# An antibody Fv against a MoaD/ThiS family protein

The surface we are looking at is a stretch of helix, rich in charged side chains, with a short strand and two loops beside it. It belongs to a MoaD/ThiS family protein from Bacteroidota, and our binder is an antibody Fv. Every structure and binding effect here is a prediction, made by assessing modelled interfaces, and none is measured.

Target, possibly one domain of the protein: MELTIKYFGMLAEVTKCGEEKLDCAAKTIEELLDFLFVKYPDLKGKEFKVAQGQEFVSLEAPLAETELVLLPPFSGG

Starting binder: VH: QVQLQESGAEVMKPGASVKISCKATGYPVSKGFIEWVKQRPGHGLEWIGEIYPGNGTTYYNEKFKGKATFTADTSSNTAYMQLSSLTSEDSAVYYCARRKSDAHYWGQGTTLTVSS VL: DIELTQSPATLSVTPGDSVSLSCRASQSIEFAVHWYQQKSHESPRLLIKYSKVLLSGIPSRFSGSGSGTDFTLSINSVETEDFGMYFCQQAQLFPLTFGGGTKLEIK

Computed backbone of the complex, before any changes:
């Protein structure tokens, strides 16, 4: 399965890209993040939420779409 | 504590069907994938597929499509795998498994013997 | 399907030896390899996920490395409880597949 992952704010600075395509068999958000933390170790310590289909999802949620978004928390808001 | 308890060993005749259960305790089965794995002596481990009981999503290894069918009952917190049209090739130990955070839980295995 | 080739098939060692077990993929799987231990009459036990992440409760003498097609499970100073079968599994593409295993046995 090919995923498009979008990184916003300081997360894009950690990954050095705003978007990437990833081909993996991860089935939950948690499995995908485990893979990404190996690829980008500095991402592991960052606060963020994961959105899928414009909804925030939990770590145990299945990957239901071909696009995911990692969003840092926003101050003031 | 998360535990997966499988149903007991089965001895079946060729052509029959069998349904193996995997009862979860310590977490709602609806909150994660249940994987199914086959192990035969000399053939190692084979991934059969998985089910997400929360929404019924399934993924099957093409090799097992038509052989294995996954279901679940969230009210009893139990996942099931049915094997149809049994042959001696289906004689194996069958595991259910679930990954959660930094742990991977396995059932104790169900031994299926298909005897002609 | 992605084929995983484990070598050696059998590795005979004395407790205290350090060993490395190999898993080679038929195509790149990036970091998407898991390592399992299986002792006689037991269920498999996940040791390492995604090539190098050690699961909680697994002794630190176990480690993993590699990316792409070549992966290694290392055991520093083998203990008597470590003897058994070791399998790698790829998690890059469906269907998920396992290697044929390496038997770690006492010399």
């Amino acid at each position: 399965m090919e995923l498009t992952i979008k990184y916003f704010g300081m997360l894009a600075e950690v990954t050095k890209c705003g978007e990437e395509k990833l081909d993996c068999a991860a089935k939950t958000i948690e499995e995908l993040l485990d893979f990404l933390f190996v690829k980008y170790p500095d991402l592991k310590g960052k606060e963020f939420k994961v959105a899928q289909g414009q909804e925030f999802v939990s770590l145990e949620a299945p990957l239901a779409e071909t696009e995911l978004v990692l969003l840092p928390p926003f101050s003031g808001g | 504590q998360v535990q997966l308890q499988e149903s007991g060993a089965e001895v079946m005749k060729p052509g029959a069907s069998v349904k193996i259960s995997c009862k979860a305790t310590g977490y709602p089965v609806s909150k994660g994938f249940i994987e199914w794995v086959k192990q035969r002596p000399g053939h190692g481990l084979e991934w059969i597929g998985e089910i997400y009981p929360g929404n019924g999503t399934t993924y099957y290894n093409e090799k097992f499509k038509g052989k294995a069918t996954f279901t679940a009952d969230t009210s009893s917190n139990t996942a099931y795998m049915q094997l149809s049209s049994l042959t001696s090739e289906d004689s194996a130990v069958y595991y259910c498994a679930r990954r959660k955070s930094d742990a991977h839980y396995w059932g104790q295995g169900t031994t299926l013997t298909v005897s002609s | 399907d992605i084929e995983l080739t484990q070598s050696p098939a059998t590795l005979s060692v004395t407790p205290g030896d350090s060993v490395s077990l190999s898993c080679r993929a038929s195509q790149s799987i990036e970091f998407a390899v898991h390592w399992y231990q299986q002792k006689s009459h037991e269920s498999p036990r996940l040791l390492i996920k995604y090539s190098k992440v050690l699961l909680s409760g697994i002794p630190s003498r176990f480690s993993g490395s590699g990316s792409g097609t070549d992966f290694t499970l290392s055991i520093n100073s083998v203990e008597t409880e470590d003897f058994g079968m070791y399998f790698c599994q790829q998690a890059q593409l469906f269907p998920l597949t396992f290697g044929g295993g390496t038997k770690l046995e006492i010399k």

Binder residues carry H: for the heavy chain or L: for the light, numbered sequentially along each chain. Residues without a prefix are the target's. Each mutant is built on the baseline, our best design so far, and compared with it.

## 1. H:Y52F/L:L93I

The H:Y52F/L:L93I form of the binder is predicted to grip the target about as tightly as the baseline. In CDR-H2, H:Phe52 rests against Pro62 as the tyrosine does, so the hydroxyl seems dispensable here. In CDR-L3, leucine grazes Met1, Asp23 and Ala25, and isoleucine only Ala25. We keep neither substitution.

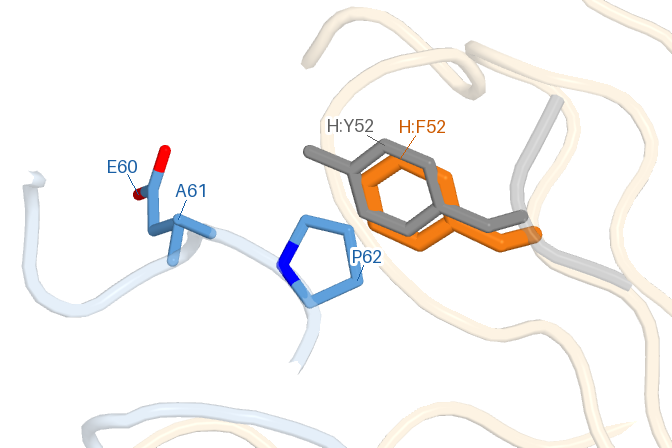
H:Y52F beside Glu60, Ala61 and Pro62, with the old side chain gray, the new one orange and target residues blue, as in all the close-ups. The close-ups each come from a single predicted structure, whose polar contacts are dashed; the text counts only contacts that most of the models share.

## 2. H:N55D/H:K100S

With H:N55D/H:K100S, we expect the binder to bind less avidly, and the baseline stands. H:Asn55 only brushes Pro62, while H:Lys100 in CDR-H3 forms a salt bridge with Glu60. The mutant cannot be placed confidently on the target. Adding an acid and removing a base may both be unwelcome near an acidic surface, but we cannot separate the two.

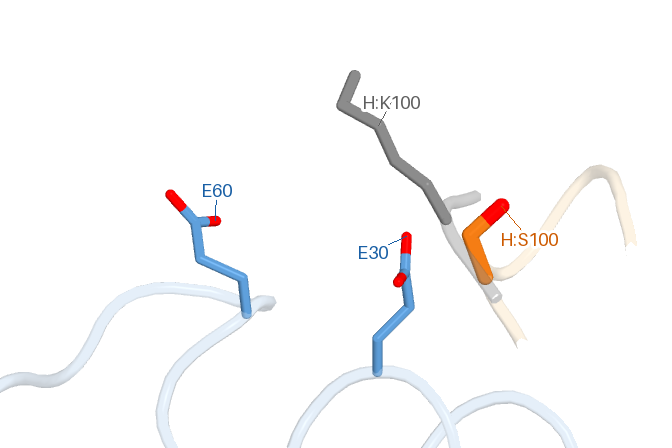
H:K100S with the target's Glu30 and Glu60.

## 3. H:S101T

The binder with H:S101T is a comparable hit to the baseline in the prediction. H:Ser101 hydrogen-bonds to Glu30 through both backbone and side chain. Threonine preserves this and adds packing against Glu30, while H:Phe33 loses touch with Pro62. Either small hydroxyl residue seems to serve, and serine stays.

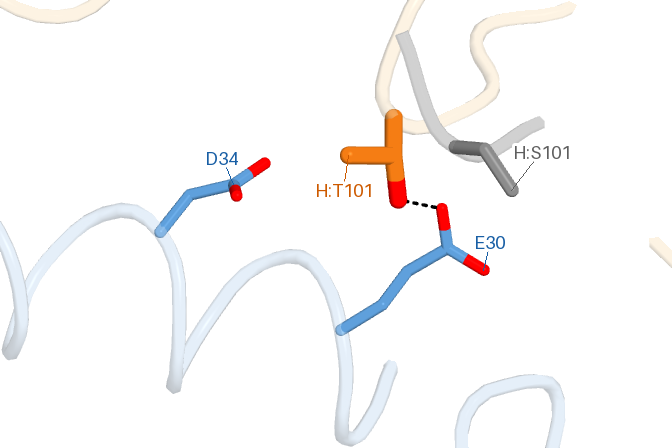
H:S101T with the target's Glu30 and Asp34.

## 4. L:Q92M

The L:Q92M form should, by computation, hold the target just as tightly. Glutamine's hydrogen bond to the backbone of Asp23 gives way to methionine packing against that residue. The backbone-to-backbone bond with Ala25 survives, and may matter more than the side chain. We stay with glutamine.

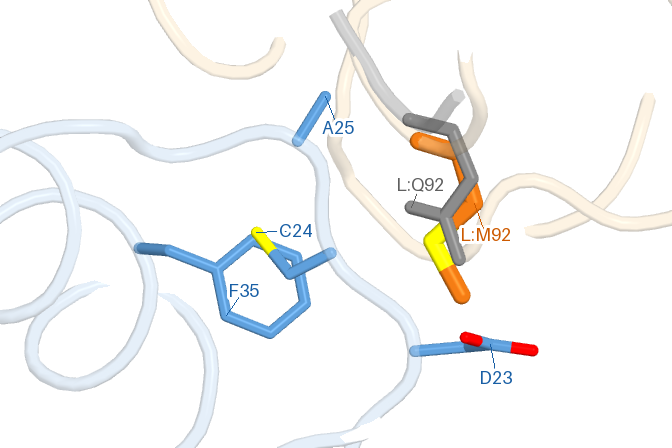
L:Q92M with the target's Asp23, Cys24, Ala25 and Phe35.

## 5. H:Y52F

With H:Y52F alone, the modelled binder may well bind just as before. Again the ring lies against Pro62, with or without its hydroxyl. This suggests that the first mutant hides no tug-of-war between its substitutions. Tyrosine remains.

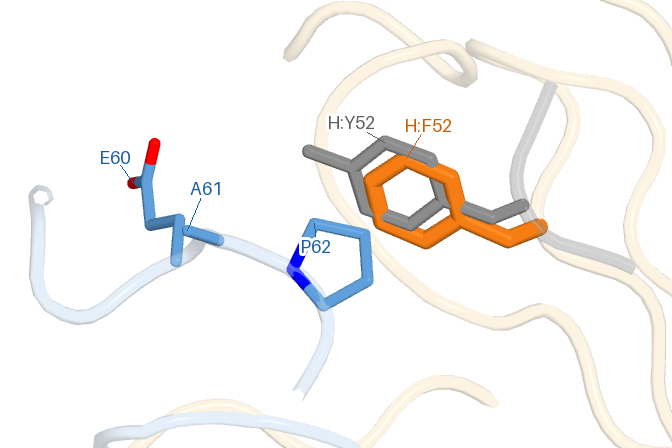
H:Y52F with the target's Glu60, Ala61 and Pro62.

## 6. H:F33L/L:E30F

The binder with H:F33L/L:E30F is a far weaker predicted hit, and we drop it. In the baseline, H:Phe33 of CDR-H1 spans Lys27, Thr28 and Pro62, and L:Glu30 of CDR-L1 lies against Phe35. The mutant has no dependable pose. Leucine may be too small to span both target loops, or phenylalanine may suit the light-chain site poorly; either could be responsible.

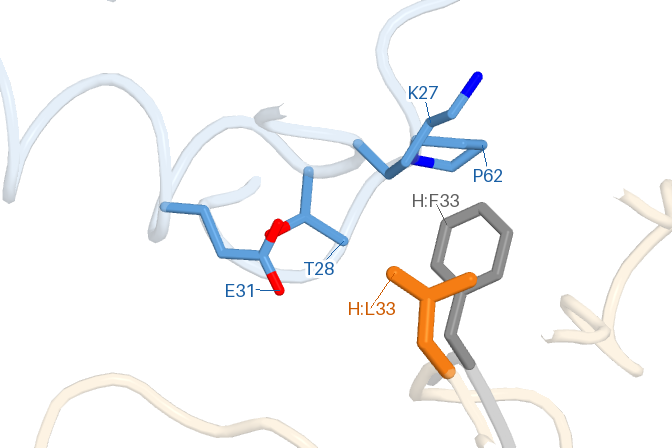
H:F33L with the target's Lys27, Thr28, Glu31 and Pro62.

## 7. H:T57K

The H:T57K form is computed to grip about as tightly as the baseline. Neither threonine nor lysine makes lasting contact with the target from this part of CDR-H2. The extra positive charge is probably too distant to matter, and we leave it out.

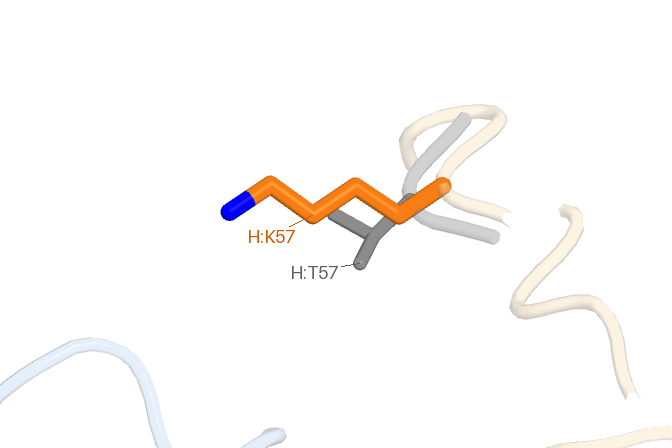
H:T57K, with no target residue near enough to be drawn.

## 8. H:K100G/H:S101E

With H:K100G/H:S101E, the binder is predicted to bind far less avidly, so we discard the pair. The baseline uses these positions to engage Glu60 and Glu30, and the mutant finds no convincing placement. Glycine removes a positive charge and loosens the loop, while glutamate would put an acid beside an acid. Both are plausible causes.

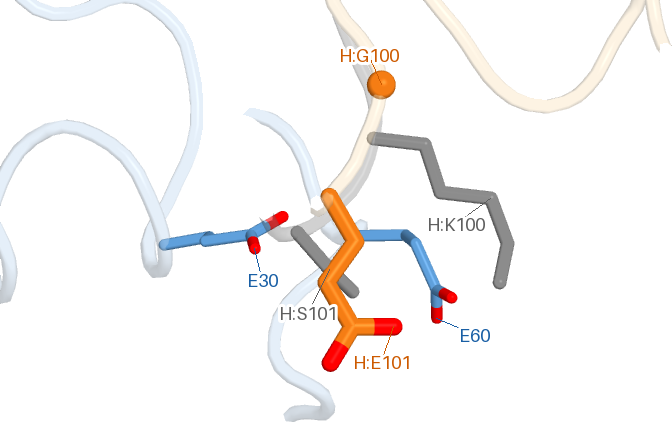
H:K100G/H:S101E with the target's Glu30 and Glu60.

## 9. L:F31N

The binder with L:F31N comes out of the prediction as a far weaker hit. L:Phe31 in CDR-L1 lies across Val38 and Lys39, and with asparagine the model settles on no reliable pose. A small polar amide presumably cannot replace a ring covering valine and the hydrocarbon stem of lysine. This time a single substitution accounts for the loss, and phenylalanine stays.

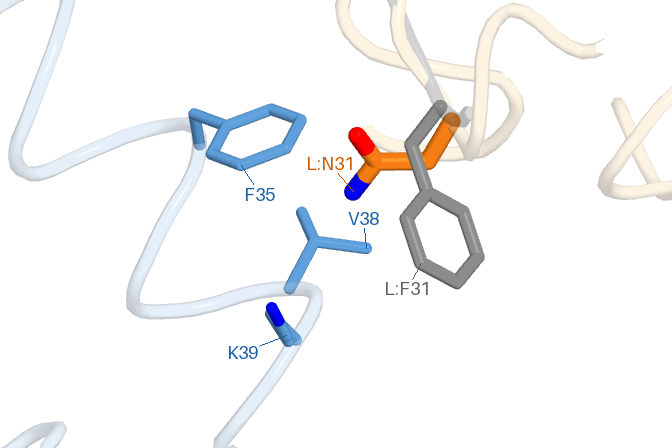
L:F31N with the target's Phe35, Val38 and Lys39.

## 10. L:F94R

The L:F94R form is predicted to grip the target more tightly, and it becomes our baseline. Phenylalanine in CDR-L3 packs against Ala25 and Lys27, whereas arginine only skims Ala25, Ala26 and Lys27. Elsewhere, H:Ser101 gains a hydrogen bond to Asp34, and H:Lys100 loses its salt bridge with Glu60. The local contacts do not explain the gain, which may come from a shift in how the Fv sits.

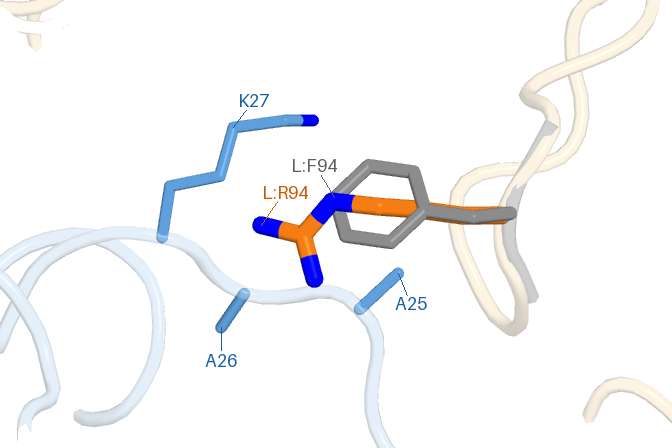
L:F94R with the target's Ala25, Ala26 and Lys27.

## 11. L:K49N

With L:K49N, the modelled binder may well bind more avidly, and we carry it forward. This framework lysine forms a salt bridge with Asp34, which asparagine hardly reaches. H:Arg99 also loses its bridge to Glu31, while H:Ser101 gains a hydrogen bond to Glu30. Perhaps the shorter, neutral side chain lets CDR-H3 settle better against the helix.

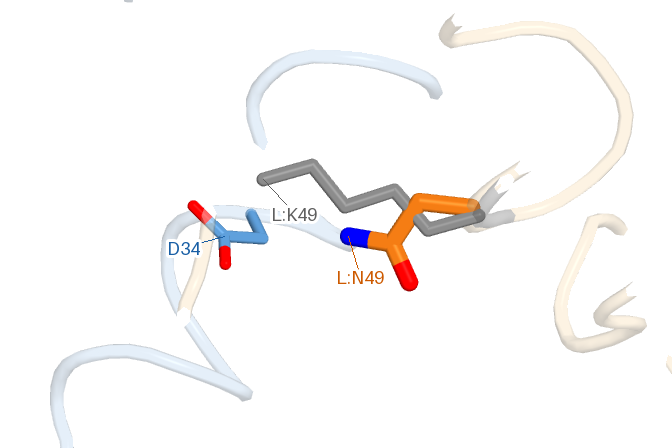
L:K49N with the target's Asp34.

## 12. H:E50D/L:L93K

The binder with H:E50D/L:L93K is a stronger predicted hit, and the pair joins the baseline. In CDR-H2, aspartate keeps glutamate's packing against Lys27 but gives up the salt bridge. In CDR-L3, leucine's packing on Asp23 becomes a glancing contact between lysine and Ala25.

Around them, H:Lys100 now packs against Glu30 and L:Tyr50 against Val38, while H:Glu35 stops packing against Lys27 and L:Arg94 against Ala25. The benefit may lie in this rearrangement, though this mutant cannot tell us which substitution drives it.

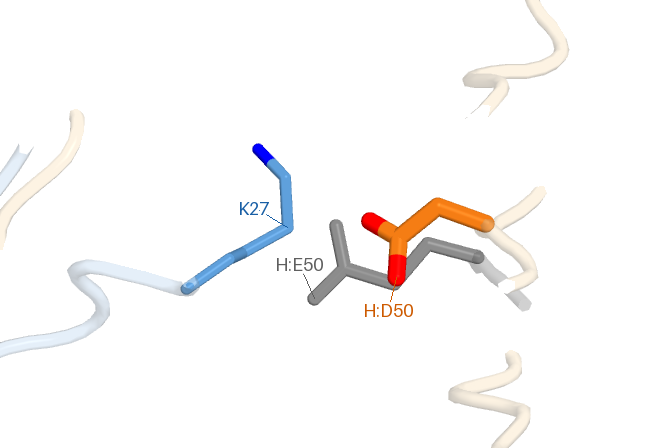
H:E50D with the target's Lys27.

## 13. L:N49K

The L:N49K form is expected to grip less tightly, so asparagine stays. Restoring lysine restores the salt bridges to Asp34 and between H:Arg99 and Glu31. But H:Arg99 also comes close to the like-charged Lys27, packing by H:Arg99 and H:Lys100 on the helix is lost, and H:Tyr52 loses a hydrogen bond it now makes to the Glu60 backbone. We have tested this position in both directions, and the salt bridge seems to cost more in fit than it repays.

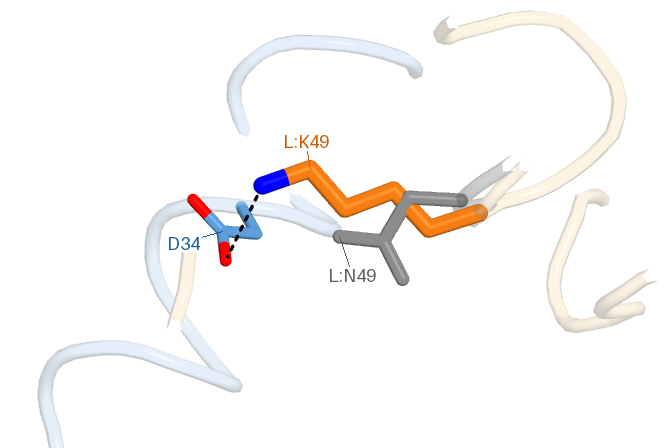
L:N49K with the target's Asp34.

## 14. H:Y52V/H:S101K

With H:Y52V/H:S101K, predicted binding is far less avid, and we keep neither. Valine still touches Pro62 but cannot hydrogen-bond to the Glu60 backbone. Lysine keeps the backbone bond and packing at Glu30, but loses serine's side-chain bonds to Glu30 and Asp34.

H:Lys100 also lets go of Glu30 and H:Phe33 of Pro62, although H:Phe33 and H:Arg99 gain contacts with Glu31. Lysine may be too long for this spot despite its complementary charge, but the lost ring could matter as much.

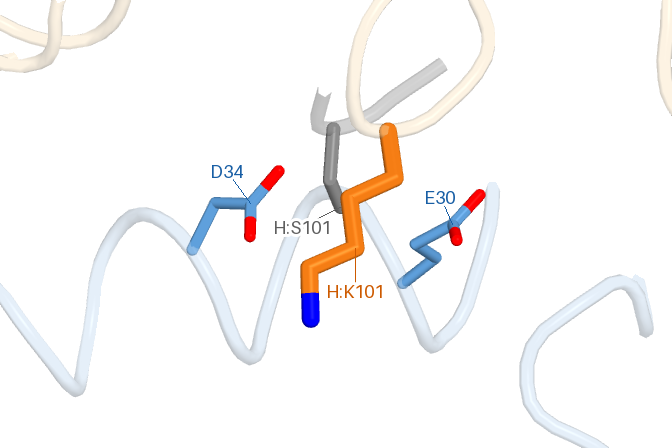
H:S101K with the target's Glu30 and Asp34.

## 15. H:E35D/L:V53L

The binder with H:E35D/L:V53L is a far weaker hit in the prediction, and the baseline holds. Locally all looks well: H:Asp35 in CDR-H1 keeps the salt bridge to Lys27, and leucine in CDR-L2 packs against Val38, which valine only brushes.

However, H:Asp50 loses its packing on Lys27, and H:Lys100 its packing on Glu30. H:Arg99 trades packing for a salt bridge at Glu31 and approaches Lys27. This resembles the rearrangement with L:N49K and may explain the loss, though we cannot assign it to either substitution.

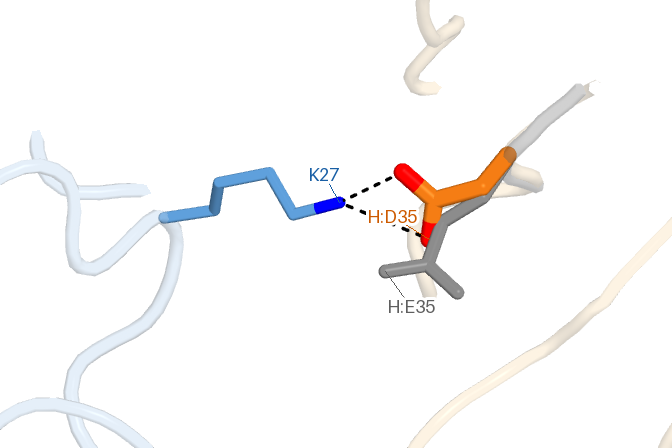
H:E35D with the target's Lys27.

## 16. L:K93L

The L:K93L form is computed to hold the target just as tightly, so lysine remains. Leucine regains its packing against Asp23 in place of lysine's slight touch on Ala25, to no clear benefit. Since this reverses half of mutant 12, H:E50D is the likely source of that gain.

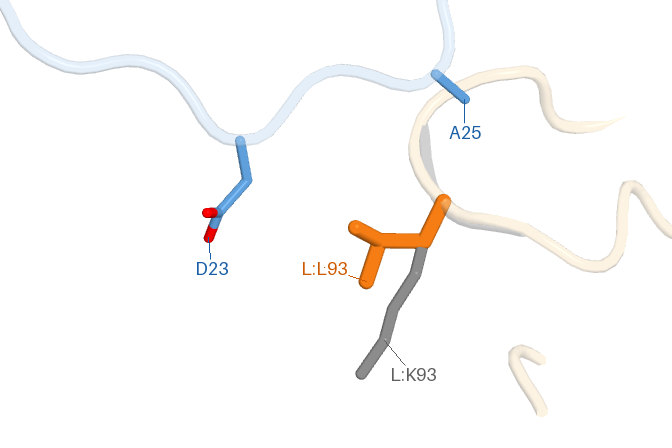
L:K93L with the target's Asp23 and Ala25.

## 17. L:E30W

With L:E30W, we expect the binder to bind less avidly, and glutamate stays. In this baseline, L:Glu30 both packs against Phe35 and forms a salt bridge with Lys39. Tryptophan packs against both but cannot pair with the charge, and L:Tyr50 loses contact with Val38. An acid seems to suit this position better than a ring, which also fits the mutant carrying L:E30F.

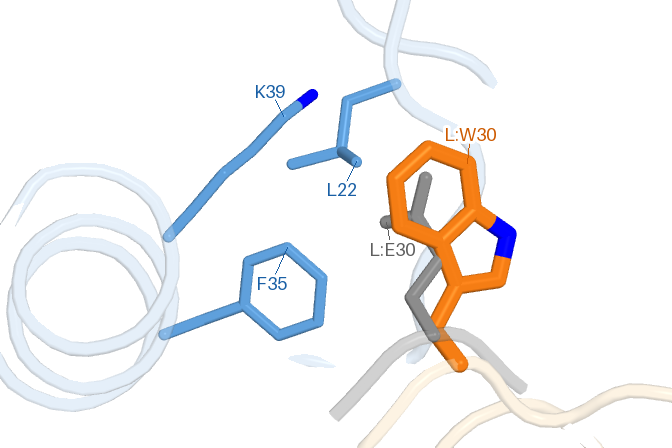
L:E30W with the target's Leu22, Phe35 and Lys39.

## What this target wants

Our best design carries H:E50D/L:K49N/L:L93K/L:F94R. It is predicted to bind far better than the starting Fv, with moderate confidence in the modelled interface.

Final binder: VH: QVQLQESGAEVMKPGASVKISCKATGYPVSKGFIEWVKQRPGHGLEWIGDIYPGNGTTYYNEKFKGKATFTADTSSNTAYMQLSSLTSEDSAVYYCARRKSDAHYWGQGTTLTVSS VL: DIELTQSPATLSVTPGDSVSLSCRASQSIEFAVHWYQQKSHESPRLLINYSKVLLSGIPSRFSGSGSGTDFTLSINSVETEDFGMYFCQQAQKRPLTFGGGTKLEIK

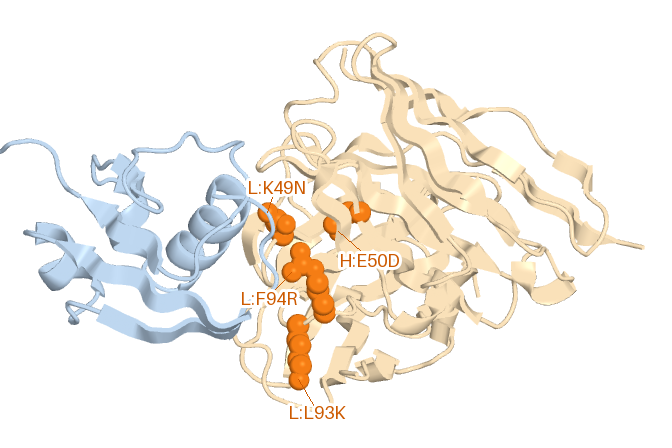
The final complex, with the target pale blue, the binder pale orange and the side chains that differ from the start as orange spheres.

Along the helix, the predictions favor an aromatic ring at L:31 over Val38 and Lys39, and an acid at L:30 to pair with Lys39. L:Tyr50, which we never vary, covers Asp34, Phe35 and Val38. Facing the acidic Glu30 and Asp34, they favor a small hydroxyl residue at H:101, with lysine beside it at H:100.

On the loops, the favored design keeps rings at H:33 and H:52 against Pro62, and meets Lys27 with glutamate at H:35 and aspartate at H:50, although much of this evidence comes from paired substitutions. L:92 supplies a backbone bond to Ala25 with either glutamine or methionine, while L:93 and H:57 tolerate the changes we try. Arginine is preferred over phenylalanine at L:94, for reasons the contacts leave open.

The predictions argue against a small polar residue at L:31, a bulky ring at L:30 and lysine at L:49, where asparagine does better. More tentatively, they discourage charged residues at H:101 and removing the lysine at H:100. Above all, they favor keeping CDR-H3 seated against the helix, even at the price of a salt bridge.